Fitting a nanobody to an anti-anti-sigma factor

A protein surface that mixes oily and charged side chains poses an awkward chemical problem. Covering the oily parts is favorable, but covering their charged neighbors strips away water that the binder has to replace with polar groups of its own. The site here, a stretch of strands and loops on the anti-anti-sigma regulatory factor from Legionellaceae, has just this mixture. The binder is a 116-residue nanobody with three binding loops, CDR1 to CDR3, on a supporting framework. Every structure and binding outcome below comes from computation rather than experiment.

The target sequence: MSISVKYFDNNILIKISGAFNTVTSLHAQPIFNELTEHIDRNIIIDLSKATRIDTSGIGALVFLFKRLRMAGYALELIGLHGQPLRKLKSLGLNQTMLIHPIV

The starting nanobody: QVQLVESGGGLVQPRGSLRLSCAASGFTGPIYLMSWYRQAPGKEREMVSTINALDGDTNYSDSVKGRFTISRDNAKNTVYLHMNSLKPEDTAVYYCNAVGPRENPWGQGTQVTVSS

Predicted complex (target, then binder):
């Protein structure tokens, strides 16, 4: 139930731990809004310690993906496994976003 | 071309130790995540450990937590798996995986056998 952001020269790393649900999405929204105001690099989201994601969390990821895509940058999800991986696959999003699951 | 080369597998006694290495080459961009997986006969491939190459954070499956340590060479794209207190249940082919921009290759695997 935490989100952290680190800036690197070529990428922004976002780490999500625990459940990515309605509550976490409300805390993520201002962060994602700020990141999309001046898009200048790709964003990598590390979900290796994420345990669950619901539709609110999915919506936040899709929002970020669309903003980055429009600006010519990529959103890459890494460390997907378990329920978050199954949820994204069930919605067909593993074919529309750059996803690097732990198989 | 992009290549992962595992080494260090072998036969070892229970409670023994082994160090696996995985050297990555040919990546055109940064590596984001390096991981070890294993597959025992008749079982699905499972995650053992990961290391985030950007910030060094590590993750372990519950079955190896406290016994195995993943580490990365600061100067190279090489990842290690230090395996201690080995059990017969750790017998498997161990695979290295690396993730980068549009690249997610797997190594060929190295056999680890723990038998009394």
């Amino acid at each position: 139930m935490s989100i952290s952001v680190k800036y690197f020269d070529n990428n922004i790393l976002i780490k999500i731990s625990g459940a990515f649900n309605t509550v976490t999405s409300l805390h993520a929204q201002p962060i994602f809004n700020e990141l999309t105001e001046h898009i200048d690099r790709n964003i990598i989201i590390d979900l290796s310690k994420a345990t669950r994601i619901d539709t609110s969390g999915i919506g936040a990821l899709v929002f970020l993906f669309k903003r980055l895509r429009m600006a010519g940058y990529a959103l890459e999800l890494i460390g997907l496994h378990g329920q978050p991986l199954r949820k994204l696959k069930s919605l067909g999003l593993n074919q529309t976003m750059l996803i690097h699951p732990i198989v | 071309q992009v290549q992962l080369v595992e080494s260090g597998g072998g036969l070892v006694q229970p409670r023994g130790s082994l160090r696996l290495s995985c050297a990555a080459s040919g990546f055109t961009g940064p590596i984001y995540l390096m991981s070890w997986y294993r597959q025992a006969p008749g079982k699905e491939r499972e995650m053992v450990s990961t290391i985030n190459a950007l910030d060094g954070d590590t993750n372990y499956s519950d079955s190896v937590k406290g016994r195995f340590t993943i580490s990365r060479d600061n100067a190279k794209n090489t990842v290690y798996l230090h395996m201690n207190s080995l059990k017969p249940e750790d017998t498997a082919v161990y695979y290295c995986n690396a993730v980068g921009p549009r690249e997610n290759p797997w190594g060929q695997g190295t056999q680890v056998t723990v038998s009394s």

Residues are numbered sequentially along each chain, not by an antibody convention. In the starting model, the nanobody's Tyr32, Leu33 and Leu54 cover hydrophobic side chains on the target's strands, while its Asp55 and Asp57 pair with target lysines. Each round mutates the parent, meaning the best design so far.

Round 1 changes tyrosine 32 to histidine in CDR1 and proline 101 to tryptophan in CDR3. The variant is predicted to gain affinity for the target. His32 stays against the target's Ile44, gives up Ile78, and turns a simple contact with Glu76 into a hydrogen bond. Where the proline only grazed Glu76, the broad tryptophan ring spreads over the target's Asn42, Ile44, Ala74, Glu76 and Leu98. Both the hydrogen bond and the added burial could help, and their shares cannot be separated here. Both mutations carry forward.

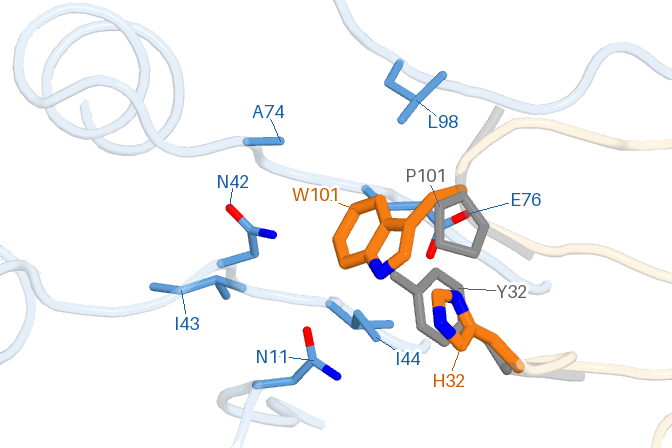
Proline 101 to tryptophan and tyrosine 32 to histidine, with old side chains in gray, new ones in orange, and target residues including Ile44, Glu76 and Leu98 in blue. The close-ups each come from a single predicted structure, whose polar contacts are dashed; the description keeps to bonds found in a majority of the models.

Round 2 changes tryptophan 101 to serine. Think of this as a predicted downgrade to binding. The small serine keeps no lasting contact with the patch the ring covered, and the nanobody's Leu54 shifts from the target's Ile44 to Leu13. Because this mutation comes alone, it shows that the tryptophan contributes, probably by burying surface. The parent stays.

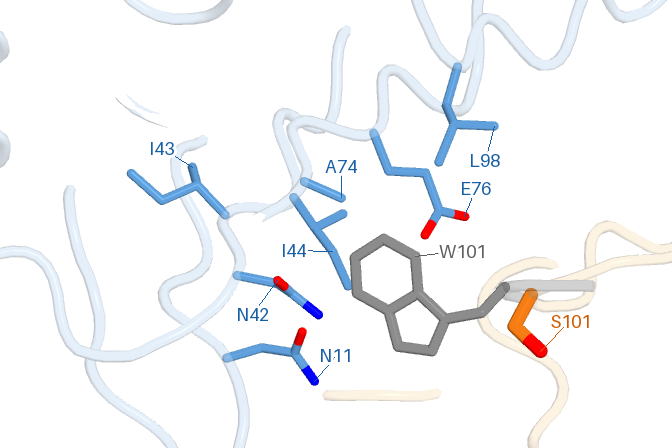
Tryptophan 101 to serine, near the target's Asn42, Ile44, Ala74, Glu76 and Leu98.

Round 3 combines threonine 58 to glutamate in CDR2 with tryptophan 101 to methionine. Here is the call: predicted binding is down. Glu58 makes a backbone hydrogen bond to the target's Lys49, which threonine only brushed, but Met101 retains just Glu76 from the tryptophan's patch. A flexible hydrophobic chain seems a poor substitute for a wide ring, though the glutamate may share the blame.

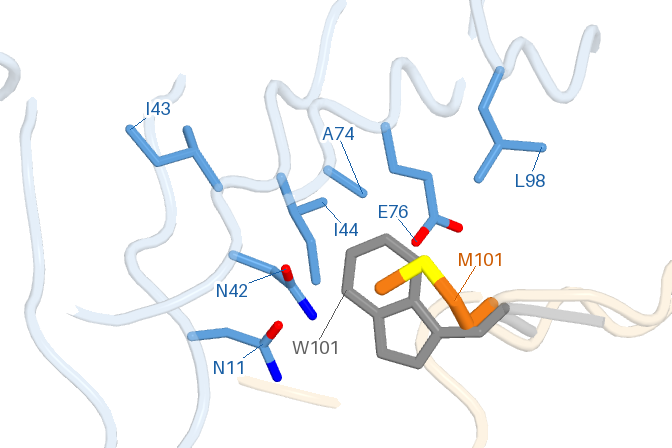
Tryptophan 101 to methionine, with the target's Ile44, Ala74, Glu76 and Leu98.

Round 4 changes aspartate 55 to methionine and asparagine 59 to proline, both in CDR2. The variant is expected to lose a great deal of affinity, and it cannot be placed reliably on the target. In the parent, Asp55 forms a salt bridge with the target's Lys15, and Asn59 hydrogen bonds to the backbone of the target's Ser48. Methionine has no charge and proline no hydrogen bond donor, so both links are presumably lost.

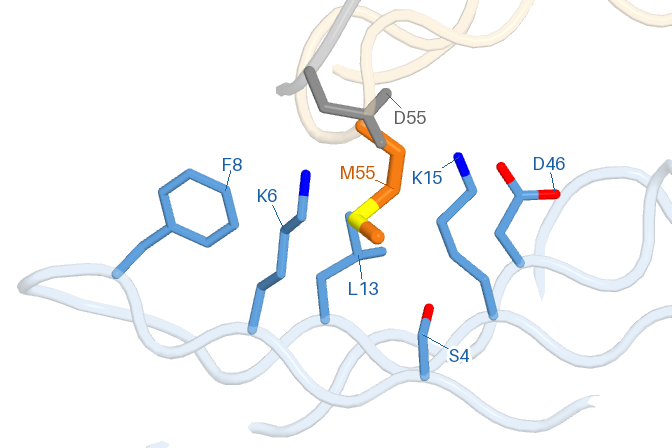
Aspartate 55 to methionine, overlaid on the parent's pose near the target's Leu13 and Lys15.

Round 5 changes glycine 100 to serine in CDR3. Think of it as an upgrade to modelled binding. Either residue only skims the target's Glu76 and His100, so direct contact does not explain the gain. Elsewhere, the nanobody's Tyr37, Leu54 and Thr58 pick up contacts, while its Arg45 and Trp106 leave the target's Ile102. Serine is less flexible than glycine and may steady the loop. Ser100 joins the parent.

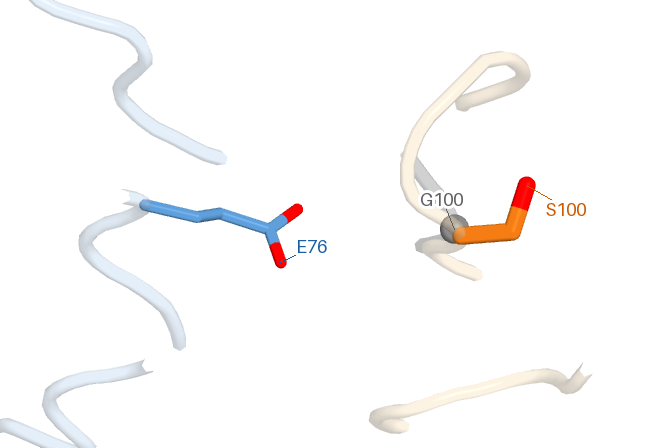
Glycine 100 to serine, beside the target's Glu76.

Round 6 changes aspartate 57 to serine in CDR2 and valine 99 to serine in CDR3. The call for this pair is that predicted binding is sharply up. Position 57 trades salt bridges with the target's Lys15 and Lys49 for a hydrogen bond to Lys15, while Ser99 rests against the target's His100 as valine did. Farther off, the nanobody's Tyr37 and Asn104 gain hydrogen bonds to the target backbone at Leu80 and Ile102, respectively, and a few other contacts lapse. Exposed salt bridges often earn little once the cost of shedding water is paid, and smaller side chains may let the whole interface settle. The serines carry forward together and share the credit.

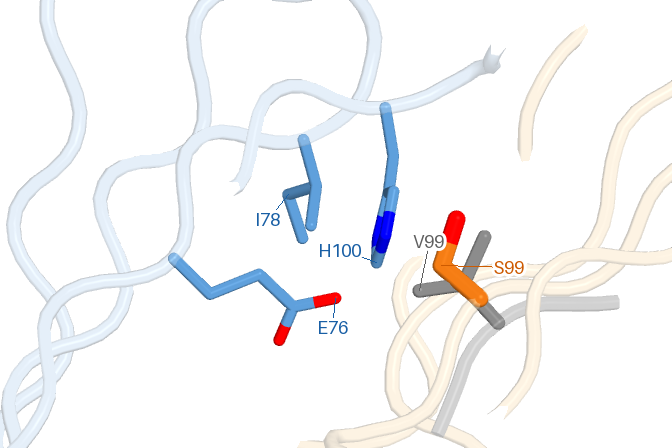
Valine 99 to serine, with the target's Glu76, Ile78 and His100.

Round 7 changes leucine 33 to threonine in CDR1 and threonine 58 to serine in CDR2. This variant is predicted to lose much of its affinity. The contacts hardly show why: position 33 still meets the target's Ile78, position 58 still skims Lys49, and the nanobody's Ser99 even gains a hydrogen bond to the target's Glu76. One possibility is that the shorter, more polar threonine covers Ile78 less well than leucine.

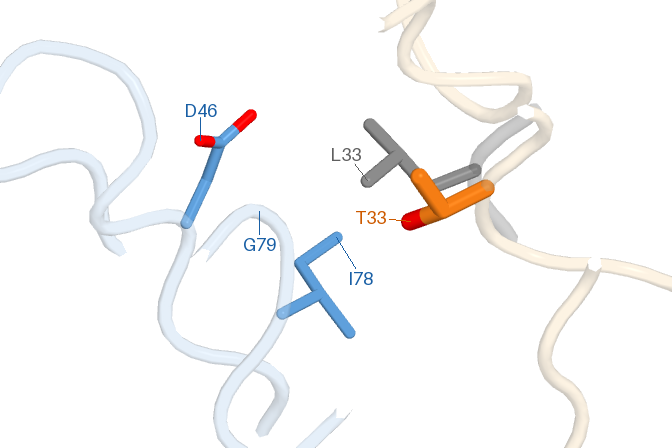
Leucine 33 to threonine, near the target's Asp46, Ile78 and Gly79.

Round 8 changes serine 99 to lysine and tryptophan 101 to lysine. Think of the pair as a major downgrade to predicted binding, with no dependable model of the complex. The target's nearby Glu76 might seem to invite a positive charge. However, the mutations remove the ring that covered the target's Ile44 and Leu98 and put a long chain where serine met its His100, and those costs probably outweigh any attraction.

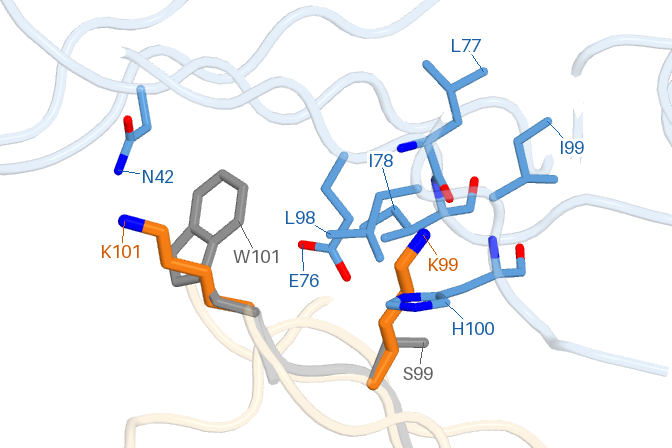
Tryptophan 101 to lysine and serine 99 to lysine, overlaid on the parent's pose by the target's Glu76, Leu98 and His100.

Round 9 changes threonine 50 to leucine and leucine 54 to isoleucine in CDR2. Here the call is that computed binding is down. Leu50 presses against the target's Ser48 and Gly79, where threonine hardly reached Ser48, and Ile54 keeps leucine's target partners, Phe8, Leu13 and Ile44. Although other contacts appear too, the nanobody's Tyr37 loses its hydrogen bond to the target's Leu80. Extra contact may be a poor trade for a well-placed polar bond.

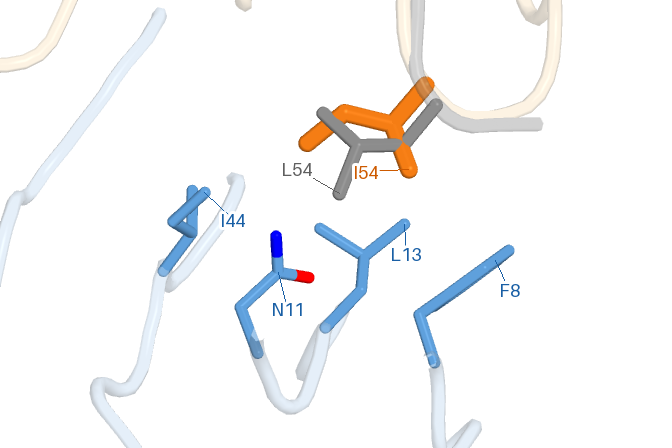
Leucine 54 to isoleucine, among the target's Phe8, Asn11, Leu13 and Ile44.

Round 10 changes leucine 54 to glutamine and serine 57 to valine. The variant is expected to lose affinity heavily, and its position on the target becomes uncertain. Each mutation looks like a chemical mismatch. Glutamine brings a polar amide to the target's oily Phe8, Leu13 and Ile44, while valine lacks the hydroxyl that could bond to its Lys15.

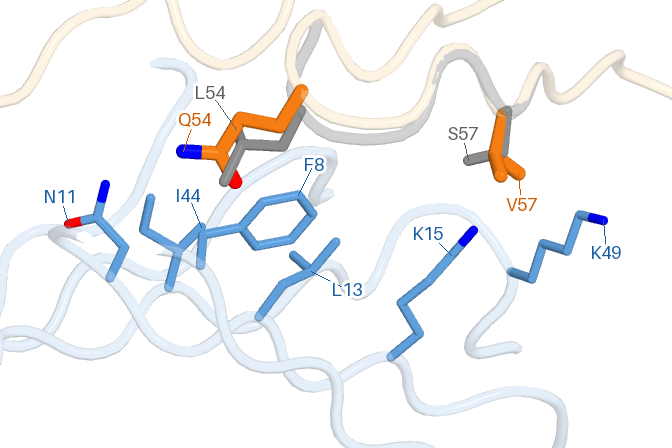
Leucine 54 to glutamine and serine 57 to valine, overlaid on the parent's pose with the target's Phe8, Leu13, Lys15 and Ile44.

Round 11 changes asparagine 97 to leucine at the base of CDR3. Think of this as a large predicted downgrade. Leucine sits against the target's Pro101, which asparagine scarcely reached, but the nanobody's Asn104 loses its hold on that proline and on Ile102, including the backbone hydrogen bond. The new hydrophobic contact appears to displace a more valuable neighbor.

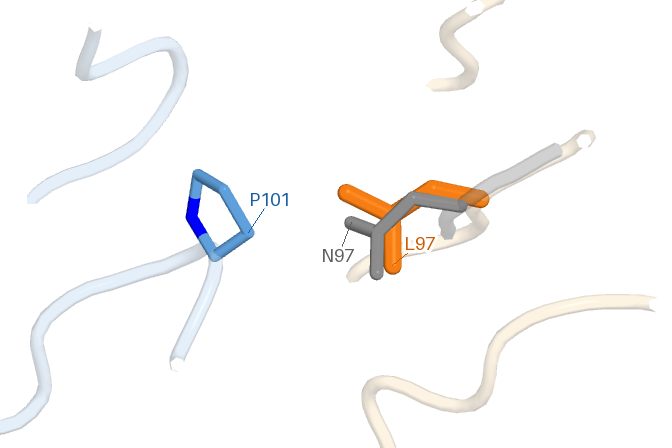
Asparagine 97 to leucine, beside the target's Pro101.

Round 12 changes tryptophan 101 to methionine and asparagine 104 to leucine in CDR3. Here is the call: modelled binding is far down. Methionine makes only glancing contact with the tryptophan's patch. Leu104 has no steady partner, whereas asparagine lay along the target's His100, Pro101 and Ile102 and bonded to the backbone there. A new backbone hydrogen bond from the nanobody's Ser100 to the target's His100 evidently does not compensate.

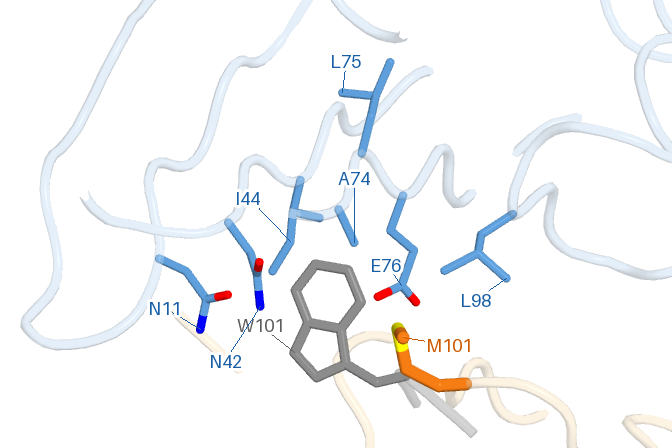
Tryptophan 101 to methionine, near the target's Asn42, Ala74, Glu76 and Leu98.

Round 13 changes aspartate 55 to leucine and asparagine 97 to serine. The variant is predicted to suffer a large loss of affinity, and no trustworthy pose emerges. Leucine might suit the target's Leu13, which aspartate also touched, but it cannot keep the salt bridge to Lys15. Position 97 has already proved sensitive despite its faint contact, so either mutation could be responsible.

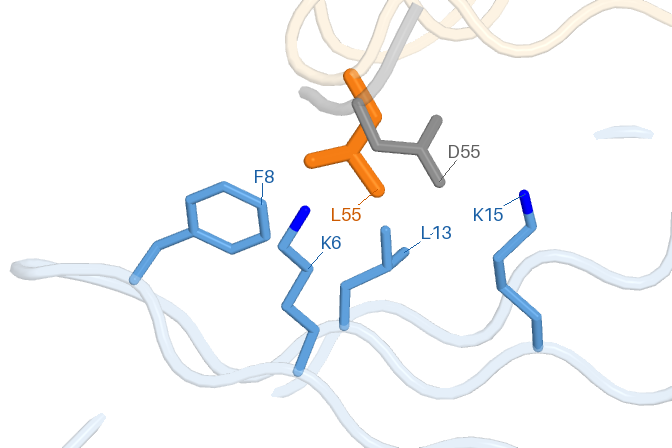
Aspartate 55 to leucine, overlaid on the parent's pose by the target's Lys6, Phe8, Leu13 and Lys15.

Round 14 pairs threonine 50 to leucine with aspartate 55 to glutamine. Think of these as a steep downgrade to expected binding, again without a reliable placement. Glutamine is polar but neutral, which hints that the target's Lys15 favors an actual charge at position 55. Still, Leu50, replacing a threonine near the target's Ser48, was also part of the loss in round 9.

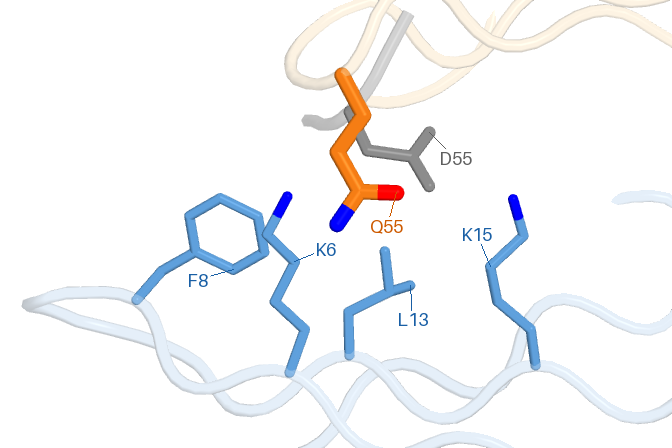
Aspartate 55 to glutamine, overlaid on the parent's pose near the target's Leu13 and Lys15.

Round 15 changes serine 57 to isoleucine and asparagine 104 to arginine. The call is that predicted binding is down by a wide margin, with the complex too uncertain to read. Isoleucine cannot reproduce serine's hydrogen bond to the target's Lys15, and arginine may be too long to fit where asparagine met the backbone of the target's Ile102.

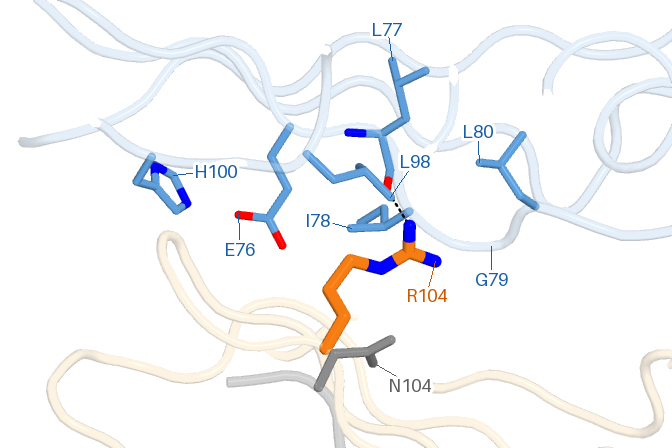
Asparagine 104 to arginine, with the target's Glu76, Ile78, Leu80 and His100.

Round 16 changes asparagine 59 to glutamine and serine 99 to asparagine. The variant is predicted to lose substantial affinity and finds no convincing position on the target. In the parent, Asn59 fits against the target's Ser48 and Lys49, and Ser99 against its His100. Both replacements stay polar but grow, suggesting that at least one of these spots has little tolerance for extra length.

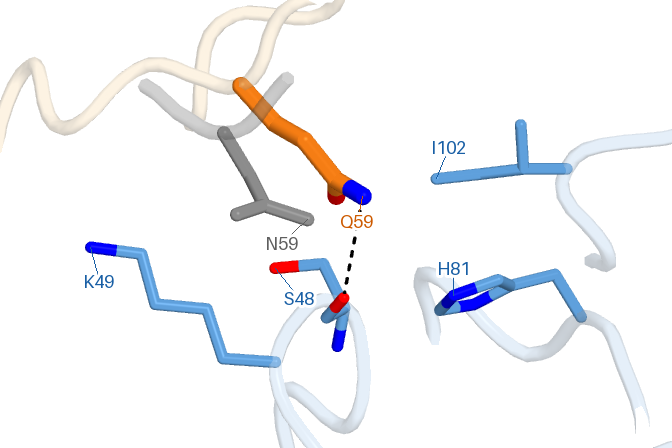
Asparagine 59 to glutamine, near the target's Ser48, Lys49, His81 and Ile102.

The best design overall is the parent made in round 6, which is predicted to bind far better than the starting nanobody. Its new residues are His32, Ser57, Ser99, Ser100 and Trp101, and its interface is modelled with confidence.

The final sequence: QVQLVESGGGLVQPRGSLRLSCAASGFTGPIHLMSWYRQAPGKEREMVSTINALDGSTNYSDSVKGRFTISRDNAKNTVYLHMNSLKPEDTAVYYCNASSWRENPWGQGTQVTVSS

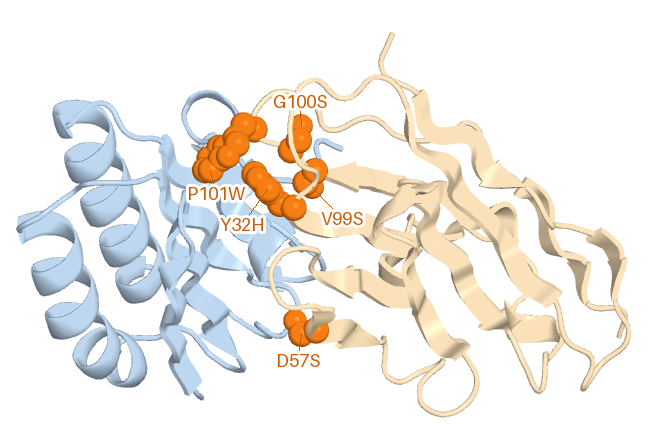
The whole final complex, with the target in pale blue, the nanobody in pale orange, and side chains that differ from the start as orange spheres.

For this target, the predictions favor hydrophobic cover over the strands. The clearest case is a broad aromatic ring at nanobody position 101, lying across the target's Ile44, Ala74, Glu76 and Leu98. The favored design also keeps Leu54 on the target's Phe8, Leu13 and Ile44, and Leu33 on its Ile78.

Around that cover, the predictions favor short polar side chains with specific partners. The nanobody's Asp55 and Ser57 engage the target's Lys15, its His32 meets Glu76, and its Asn52 meets Asp46. Its Asn59 and Asn104, along with framework residues Tyr37 and Trp106, hydrogen bond to the target's backbone. In CDR3, serine is preferred to glycine at 100, and a small residue appears to suit 99.

The changes to avoid are shrinking the ring at 101 and putting leucine at 97. With less certainty, since the evidence comes from paired mutations, the predictions also disfavor removing the charge at 55, making 33 or 54 polar, making 57 hydrophobic, enlarging 50, 59 or 99, and replacing Asn104. On this surface, an added contact seems worth little if it costs an existing hydrogen bond to the target's backbone.